# Reading a nanobody interface with a DUF1653 protein

Target, a bacterial DUF1653 domain-containing protein: MGEKKLGKYIHYKGNLYEIIAFGKHSENLEDMVIYKALYESEEFGKDMIWIRPEKNFFEMVEINGIKKARFTFLE

Starting nanobody (VHH): QVQLVESGGGLVQAGGSLRLSCAASGFTISRSLVYWYRQAPGKEREWVAAIITITDSTRYADSVKGRFTISRDNAKNTVYLQMNSLKPEDTAVYYCNVTLIGDKGPGPEYWGQGTQVTVSA

Modelled complex:
Amino acid sequence: MGEKKLGKYIHYKGNLYEIIAFGKHSENLEDMVIYKALYESEEFGKDMIWIRPEKNFFEMVEINGIKKARFTFLE
Amino acid sequence: QVQLVESGGGLVQAGGSLRLSCAASGFTISRSLVYWYRQAPGKEREWVAAIITITDSTRYADSVKGRFTISRDNAKNTVYLQMNSLKPEDTAVYYCNVTLIGDKGPGPEYWGQGTQVTVSA
């Protein structure tokens, strides 16, 4: 359902992120999304860079019996 | 006090239209992720439509695509679901769900109490 493109995304919990790159895991060749938190957290600070499999980034998840997109394209 | 209230439900004939409202008080809806869900008797709650109120980006379940339109009015702090070409299978309690954009940790989440939509043949 999601669009595969650079830009800002909202996580289903309301936090904002920005996909800054798409890449490959160098050992297993899995497609990966590289994205930056657009919020500050006590544990990870400001502008933390995260990585997760592309399939996982764009999937639907079920939260308390309610189906939501994990990330939704914003702009 | 914080409230999220759905309204606009009722009884309508197949082929008819209704507009549901999801009005927020005690918080602003203009920076949020808003979903409409529905639940028919004996069925699981299912997703219907979503809007991101800062960009007006919208998404729809396949079963309602082309018939339902989600929109917002920031001045009234309200999100709408325009339901056209209604079918008996659209009969359900419709719920509004709002997650505010969070700048430091998860954004607050709110649910309304639901509004009944009944579509007769």

The site spans target strand residues I10, G14 to L16, M60, I66 to A69 and T72 to E75, together with loop residues M1, G2, K5, Y12, K13, Y39, E40 and G65. Numbering runs sequentially along each chain and follows no antibody scheme.

All structures and outcomes here are computed, and none has been tested at the bench. Each variant changes the nanobody and is compared with the reference, the best design so far. The first reference is the starting sequence, which the model cannot place reliably on the target.

## CDR1 and CDR3

What happens with L33V+D103L, in CDR1 and CDR3?

Prediction: The variant is a poorer predicted binder. It shortens one hydrophobic side chain and replaces an acid with leucine. Neither it nor the reference has a dependable position on the target, so contacts cannot explain the difference.

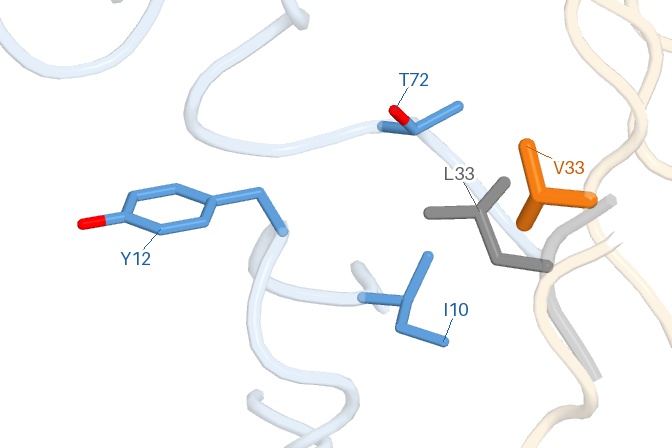
L33V near target I10, Y12 and T72, with the old side chain gray, the new one orange and target residues blue. Each close-up shows one of several predicted models, with close polar atoms joined by dashes; the description keeps to bonds found in a majority of the models.

What does G102S do in CDR3?

Prediction: Predicted affinity rises sharply, and this variant becomes the reference. The nanobody now takes a defined position, in which the backbone of S102 hydrogen-bonds to the backbone of target G14 and also to target N15. Since these bonds use the main chain, the likely benefit is that replacing flexible glycine steadies a loop shape suited to the target strand.

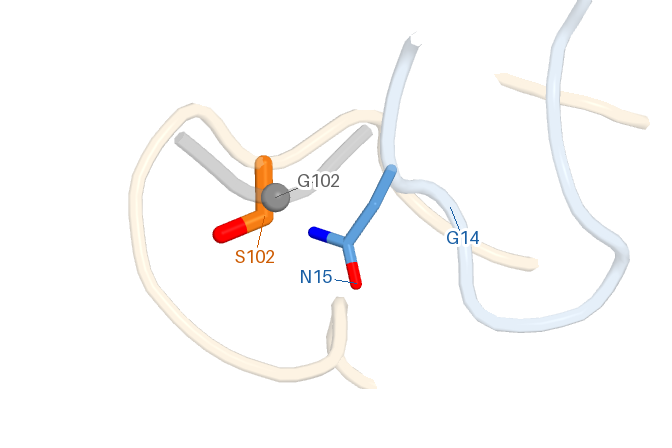
G102S with target G14 and N15.

How does S102Y+G105T, both in CDR3, fare?

Prediction: The modelled interface deteriorates severely. In the reference, the backbones of both residues bond to target N15, and S102 also pairs with target G14. The variant has no reliable placement. A bulky ring or a branched threonine could disturb this close backbone approach, but their effects cannot be separated.

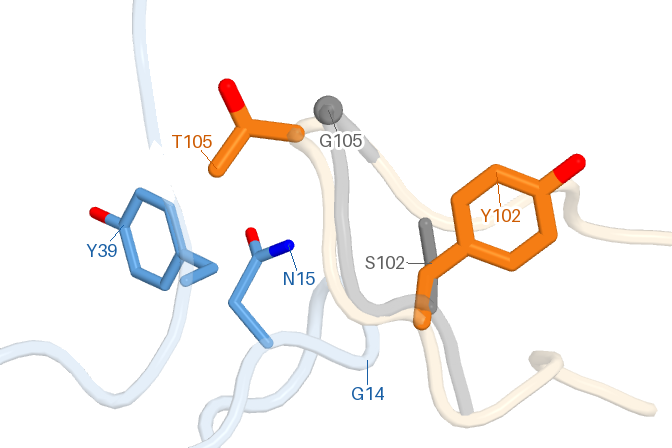
S102Y+G105T with target G14, N15 and Y39.

## Side chains facing the target's strands

What follows from I52Y+D103R, in CDR2 and CDR3?

Prediction: Predicted affinity falls steeply. Binder I52 rests against target I10, T72 and L74, while D103 makes a main-chain hydrogen bond with target E40. After the changes, the model cannot settle on a binding position. Tyrosine may be too large for the patch that isoleucine covers, although the charge reversal at 103 could also contribute.

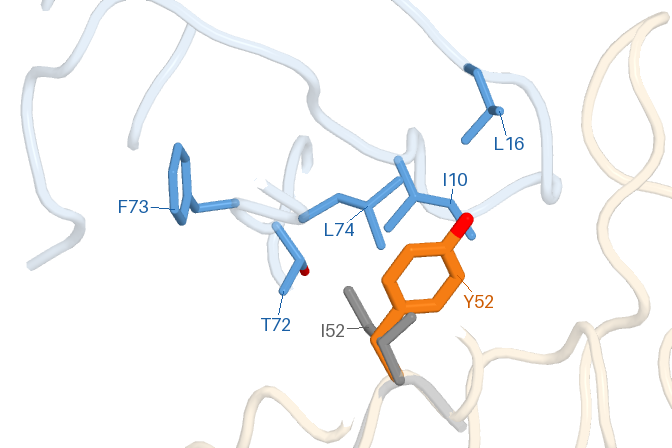
I52Y, laid onto the reference's pose, with target I10, L16, T72, F73 and L74.

How does Y35F+L100H, in CDR1 and CDR3, compare?

Prediction: This is a much poorer predicted binder, with no trustworthy placement. Binder Y35 lies against target K68 and hydrogen-bonds to the backbone of target A69, whereas L100 only grazes target K13 and G14. Phenylalanine lacks the hydroxyl for that bond, which is a plausible cause, but the histidine may matter too.

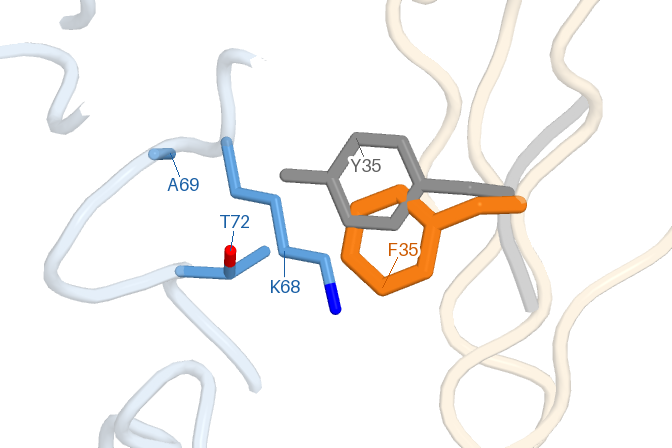
Y35F with target K68, A69 and T72.

What is the effect of L100Y+I101L, at neighbouring CDR3 positions?

Prediction: The modelled interface deteriorates greatly and loses its defined arrangement. Beside the lightly engaged L100, binder I101 makes hydrophobic contact with target I10 and L16. Leucine has the same size but branches farther from the backbone, so it may fit less well or favor another loop shape. The added ring at 100 is an alternative explanation.

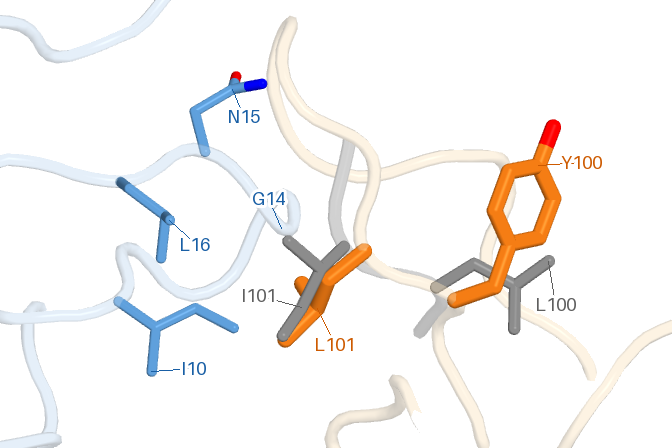
L100Y+I101L, laid onto the reference's pose, with target I10, G14, N15 and L16.

Where does Y35G+P106Q, in CDR1 and CDR3, leave the design?

Prediction: Predicted affinity drops a long way, and the docking becomes uncertain. Glycine removes the whole side chain that meets target K68 and A69. Binder P106 only brushes target K13 and N15, but proline restricts the backbone and may help shape CDR3. Either loss could be responsible.

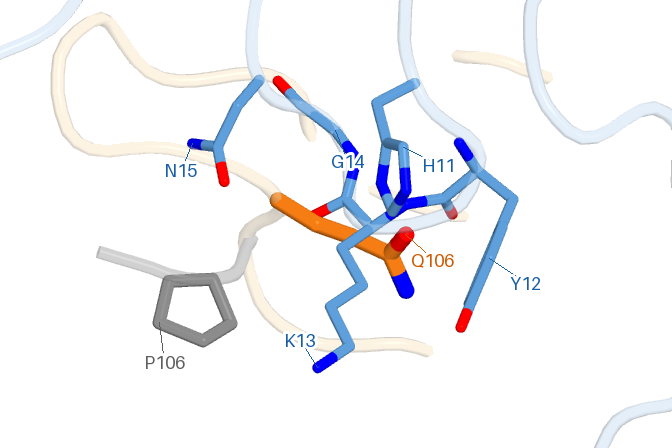
P106Q, laid onto the reference's pose, with target H11, Y12, K13, G14 and N15.

What comes of I101T+P106S, both in CDR3?

Prediction: The result is a far poorer predicted binder, which the model cannot position with confidence. Threonine keeps the branching of isoleucine but offers a smaller, more polar surface to target I10 and L16. Serine removes the proline's constraint near target K13 and N15. Lost hydrophobic contact and a looser loop are both reasonable readings.

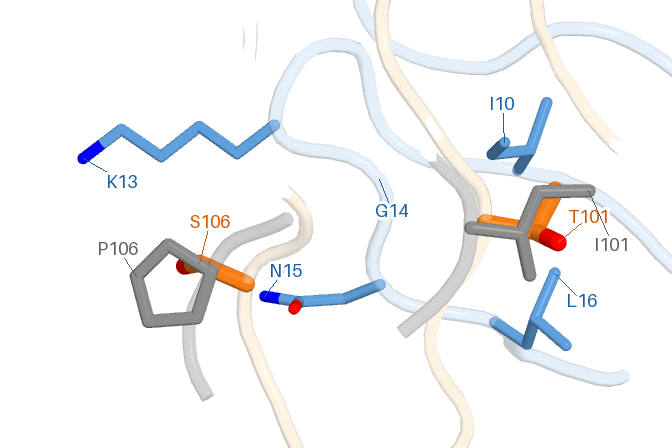
I101T+P106S with target I10, K13, G14, N15 and L16.

## The middle of CDR3 and CDR1

What does G105R do in CDR3?

Prediction: Predicted affinity is essentially unchanged, and the reference stays. The glycine's backbone bond to target N15 gives way to an arginine that lies against target N15 and Y39 and hydrogen-bonds to Y39. Binder D103 also gains contact with that tyrosine, and the backbone of binder K104 bonds to target N15. Position 105 can therefore hold a long side chain, though the added contacts bring no net gain.

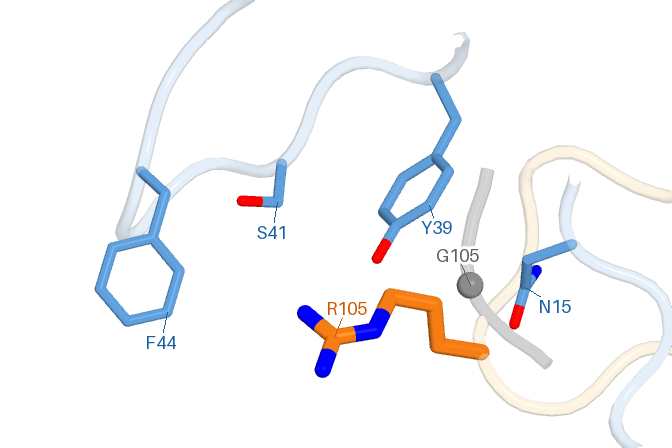
G105R with target N15, Y39, S41 and F44.

How does S102A, also in CDR3, fare?

Prediction: The modelled interface holds steady, and serine is retained. Alanine makes the same backbone bonds to target G14 and N15, so the hydroxyl appears dispensable. This supports the idea that a small residue less flexible than glycine is what suits position 102.

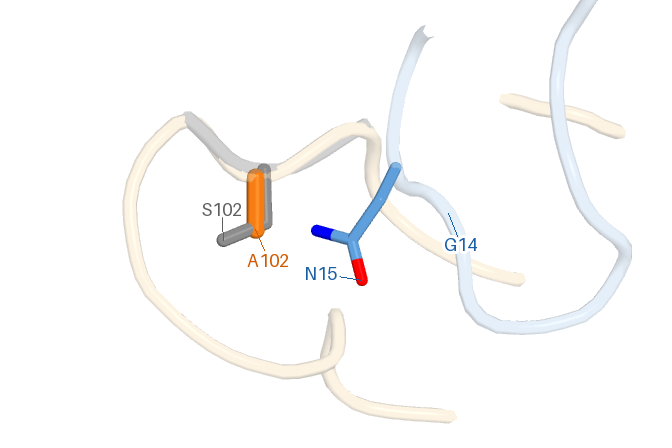
S102A with target G14 and N15.

What happens with Y35F+G105T, in CDR1 and CDR3?

Prediction: Predicted affinity falls heavily, and no dependable complex emerges. The variant removes the hydroxyl that can bond to target A69 and puts a branched residue where the binder backbone meets target N15. Each change has appeared in another pair that fares badly, but neither is tested alone, so either or both may be harmful.

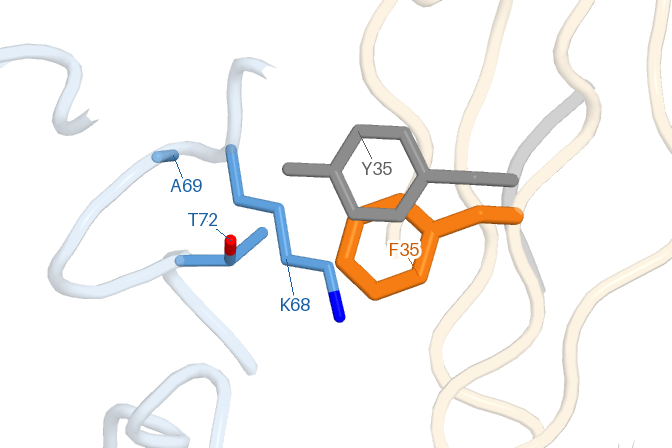
Y35F with target K68, A69 and T72.

## CDR2 and the flanks of CDR3

What is the effect of I52V+S57R, both in CDR2?

Prediction: The modelled interface improves, and the variant becomes the reference. Valine keeps contact with target I10 but no longer reaches target T72 or L74, while binder L33 now meets T72. At 57, a hydrogen bond to the backbone of target F73 is replaced by arginine lying against that residue, despite the nearby positive charge of target K5. CDR2 may settle more comfortably, but these mixed contacts do not clearly explain the gain or assign it to one change.

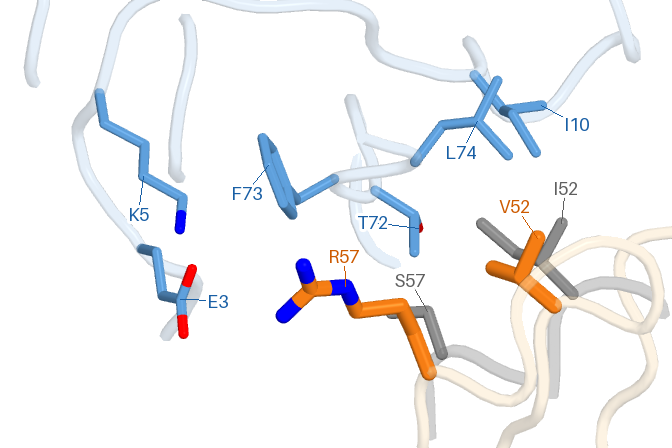
I52V+S57R with target E3, K5, I10, T72, F73 and L74.

What follows from E109W, near the end of CDR3?

Prediction: Predicted affinity falls. The glutamate forms a salt bridge with target K68, whereas tryptophan finds no lasting contact. Other interactions also disappear: binder L33 with target T72, and the hydrogen bonds from binder T55 to target L74 and binder S102 to target N15. This single change suggests that the charge pair helps hold the wider interface in position.

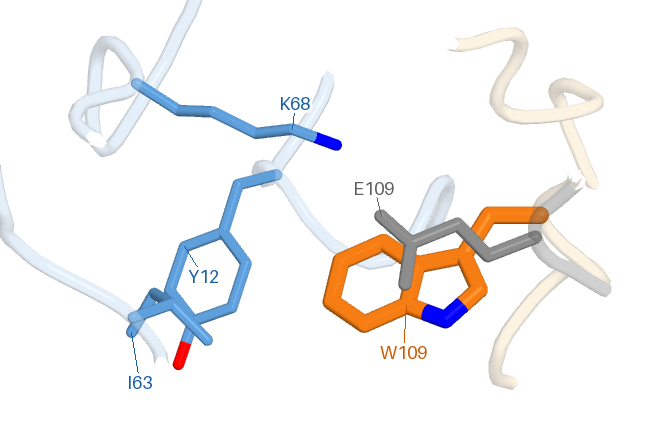
E109W with target Y12, I63 and K68.

How does N97D+D103V, both in CDR3, compare?

Prediction: The variant is a poorer predicted binder. At 97, a hydrogen bond to target K68 becomes a salt bridge, and V103 preserves the main-chain bond to target E40. These contacts do not account for the decline. Another acid near the lysine already paired with binder E109 may be costly, or valine may suit the loop less well.

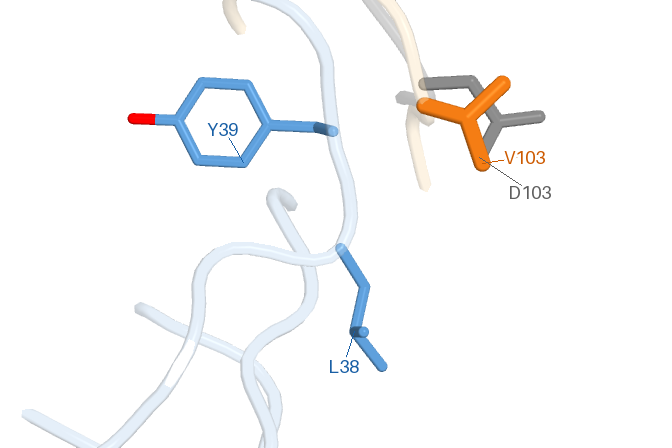
D103V with target L38 and Y39.

What does L100V do in CDR3?

Prediction: Predicted affinity stays about level, so the reference is kept. Leucine skims target K13 and G14, and valine skims only G14. The side chain seems to contribute little to the interface, which would explain why shortening it is tolerated.

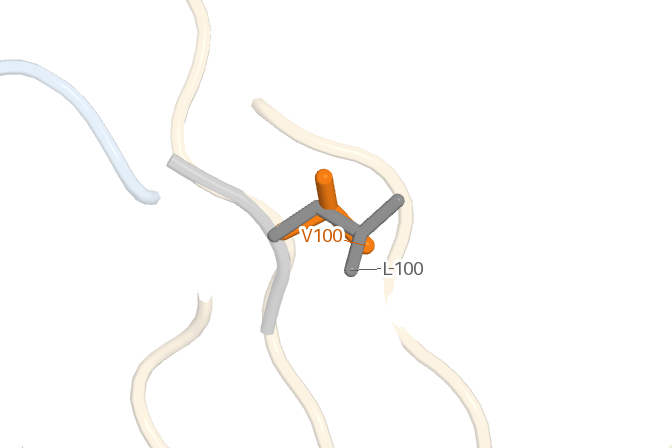
L100V, with no target residue close enough to be drawn.

What comes of Y35Q+G107V, in CDR1 and CDR3?

Prediction: The modelled interface deteriorates markedly. Glutamine keeps neither of the tyrosine's interactions with target K68 and A69. Valine touches target G14 but loses the glycine's main-chain bond to target K13. Binder N97 also loses its bond to target K68, binder T99 its contact with target K13, and binder S102 its bond to target N15. The damage reaches both regions, and neither change can be singled out.

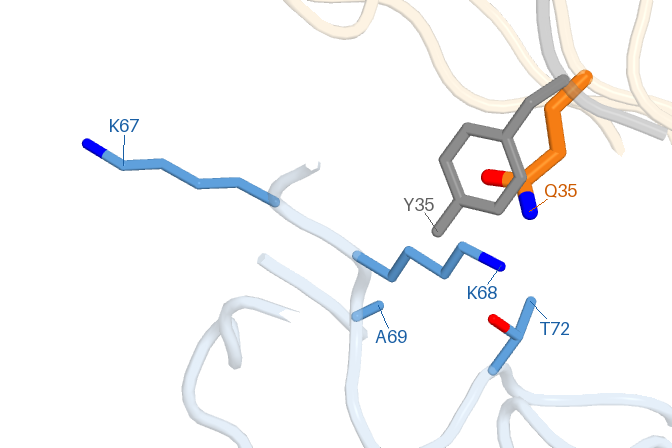
Y35Q with target K67, K68, A69 and T72.

## CDR2 and the CDR3 side chains

How does R57T+L100V, in CDR2 and CDR3, fare?

Prediction: This is a comparable predicted binder, and neither change is carried forward. Threonine keeps contact with target F73, adds a hydrogen bond to the backbone of target L74 and removes the like charge near target K5. V100 again only grazes target G14. Since L100V is neutral alone, arginine does not appear essential at 57.

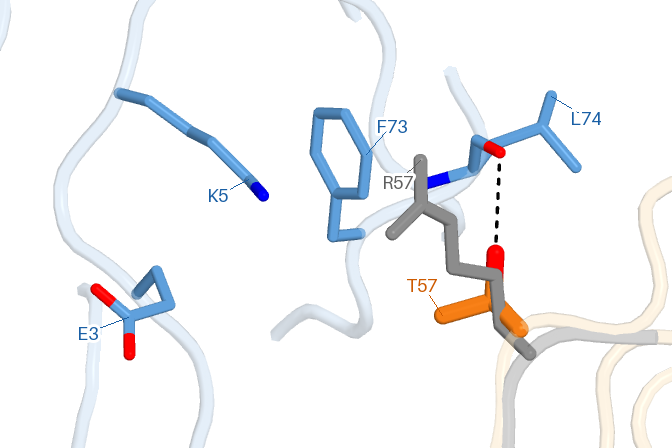
R57T with target E3, K5, F73 and L74.

What happens with A50P+D56G, both in CDR2?

Prediction: Predicted affinity rises, making this variant the reference. Proline reaches target M1, which alanine does not steadily touch. Position 56 has no persistent target contact before or after, and binder T55 loses its bond to the backbone of target L74. The gain could come from the new hydrophobic contact, a reshaped CDR2 or the removal of an acid; the pair does not distinguish them.

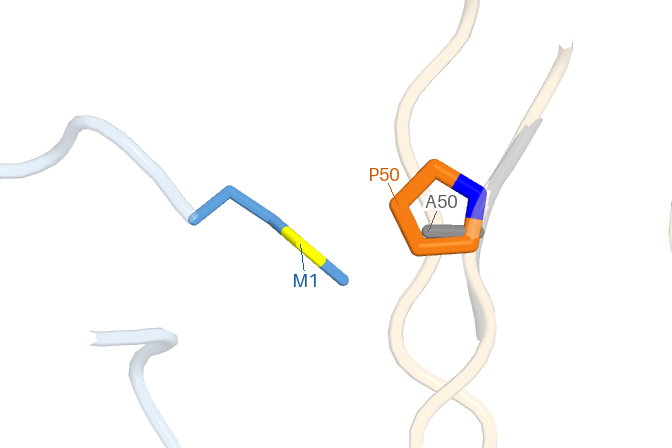
A50P with target M1.

What is the effect of T99V+I101K, both in CDR3?

Prediction: The modelled interface deteriorates, and the reference stands. Valine preserves the threonine's contact with target K13, while lysine keeps target L16 but loses target I10. Binder V52 gains contact with target T72 and L74, and binder T55 regains its bond to L74, without making up the difference. A charge on the hydrophobic patch is the likelier cause, although T99V is not tested alone.

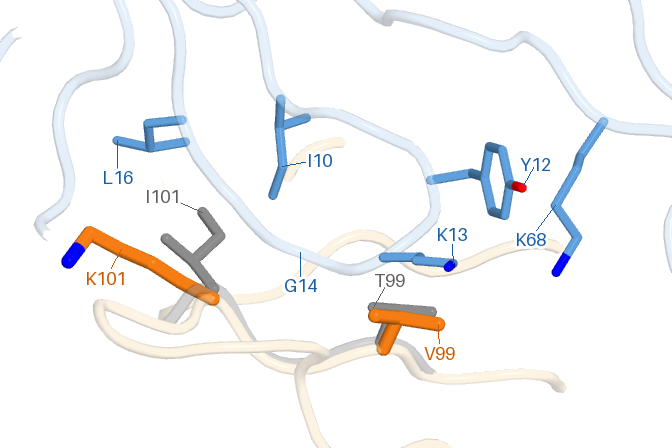
T99V+I101K with target I10, Y12, K13, G14, L16 and K68.

## The whole interface

The best design overall combines A50P+I52V+D56G+S57R+G102S. It is a far better predicted binder than the start and has a confidently modelled interface.

Final nanobody: QVQLVESGGGLVQAGGSLRLSCAASGFTISRSLVYWYRQAPGKEREWVAPIVTITGRTRYADSVKGRFTISRDNAKNTVYLQMNSLKPEDTAVYYCNVTLISDKGPGPEYWGQGTQVTVSA

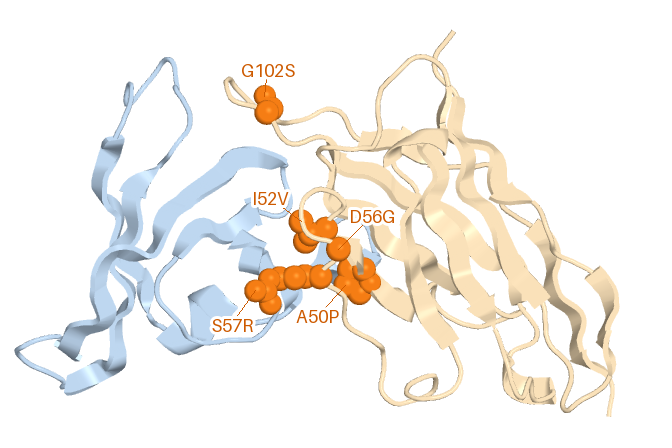
The final complex, with the target pale blue, the binder pale orange and side chains that differ from the start shown as orange spheres.

The predictions favor a CDR3 whose backbone follows target K13 to N15, bonding through binder positions 102, 105 and 107. The clearest preference is for a small residue other than glycine at 102, with serine and alanine serving about equally. Binder T99 rests on target K13, and I101 covers the hydrophobic pair of target I10 and L16. Every variant that replaces this isoleucine fares worse, though each carries another change.

Around target K68, the predictions favor an acid at binder 109, accompanied by N97 and by Y35, which also bonds to target A69. The evidence for E109 is direct, while that for the other two comes from paired changes. Framework residues extend the surface: binder Y37, R45 and W111 meet target I66, Y37 bonds to the backbone of target K67, and W47 meets target M60.

In CDR2, the favored design places compact hydrophobic residues, P50 and V52, against target M1 and I10. Binder I54 and T55 cover target L74, R59 adds contact with target M1, and either arginine or threonine at 57 can meet target F73. From CDR1, L33 touches target T72.

The predictions allow valine at 100 and arginine at 105. They argue against glycine at 102 and against giving up the salt bridge at 109. More tentatively, they disfavor large rings at 52, 100 or 102, polar or charged residues at 101, threonine at 105, and replacing Y35, P106 or G107. Extra contacts alone do not ensure higher predicted affinity.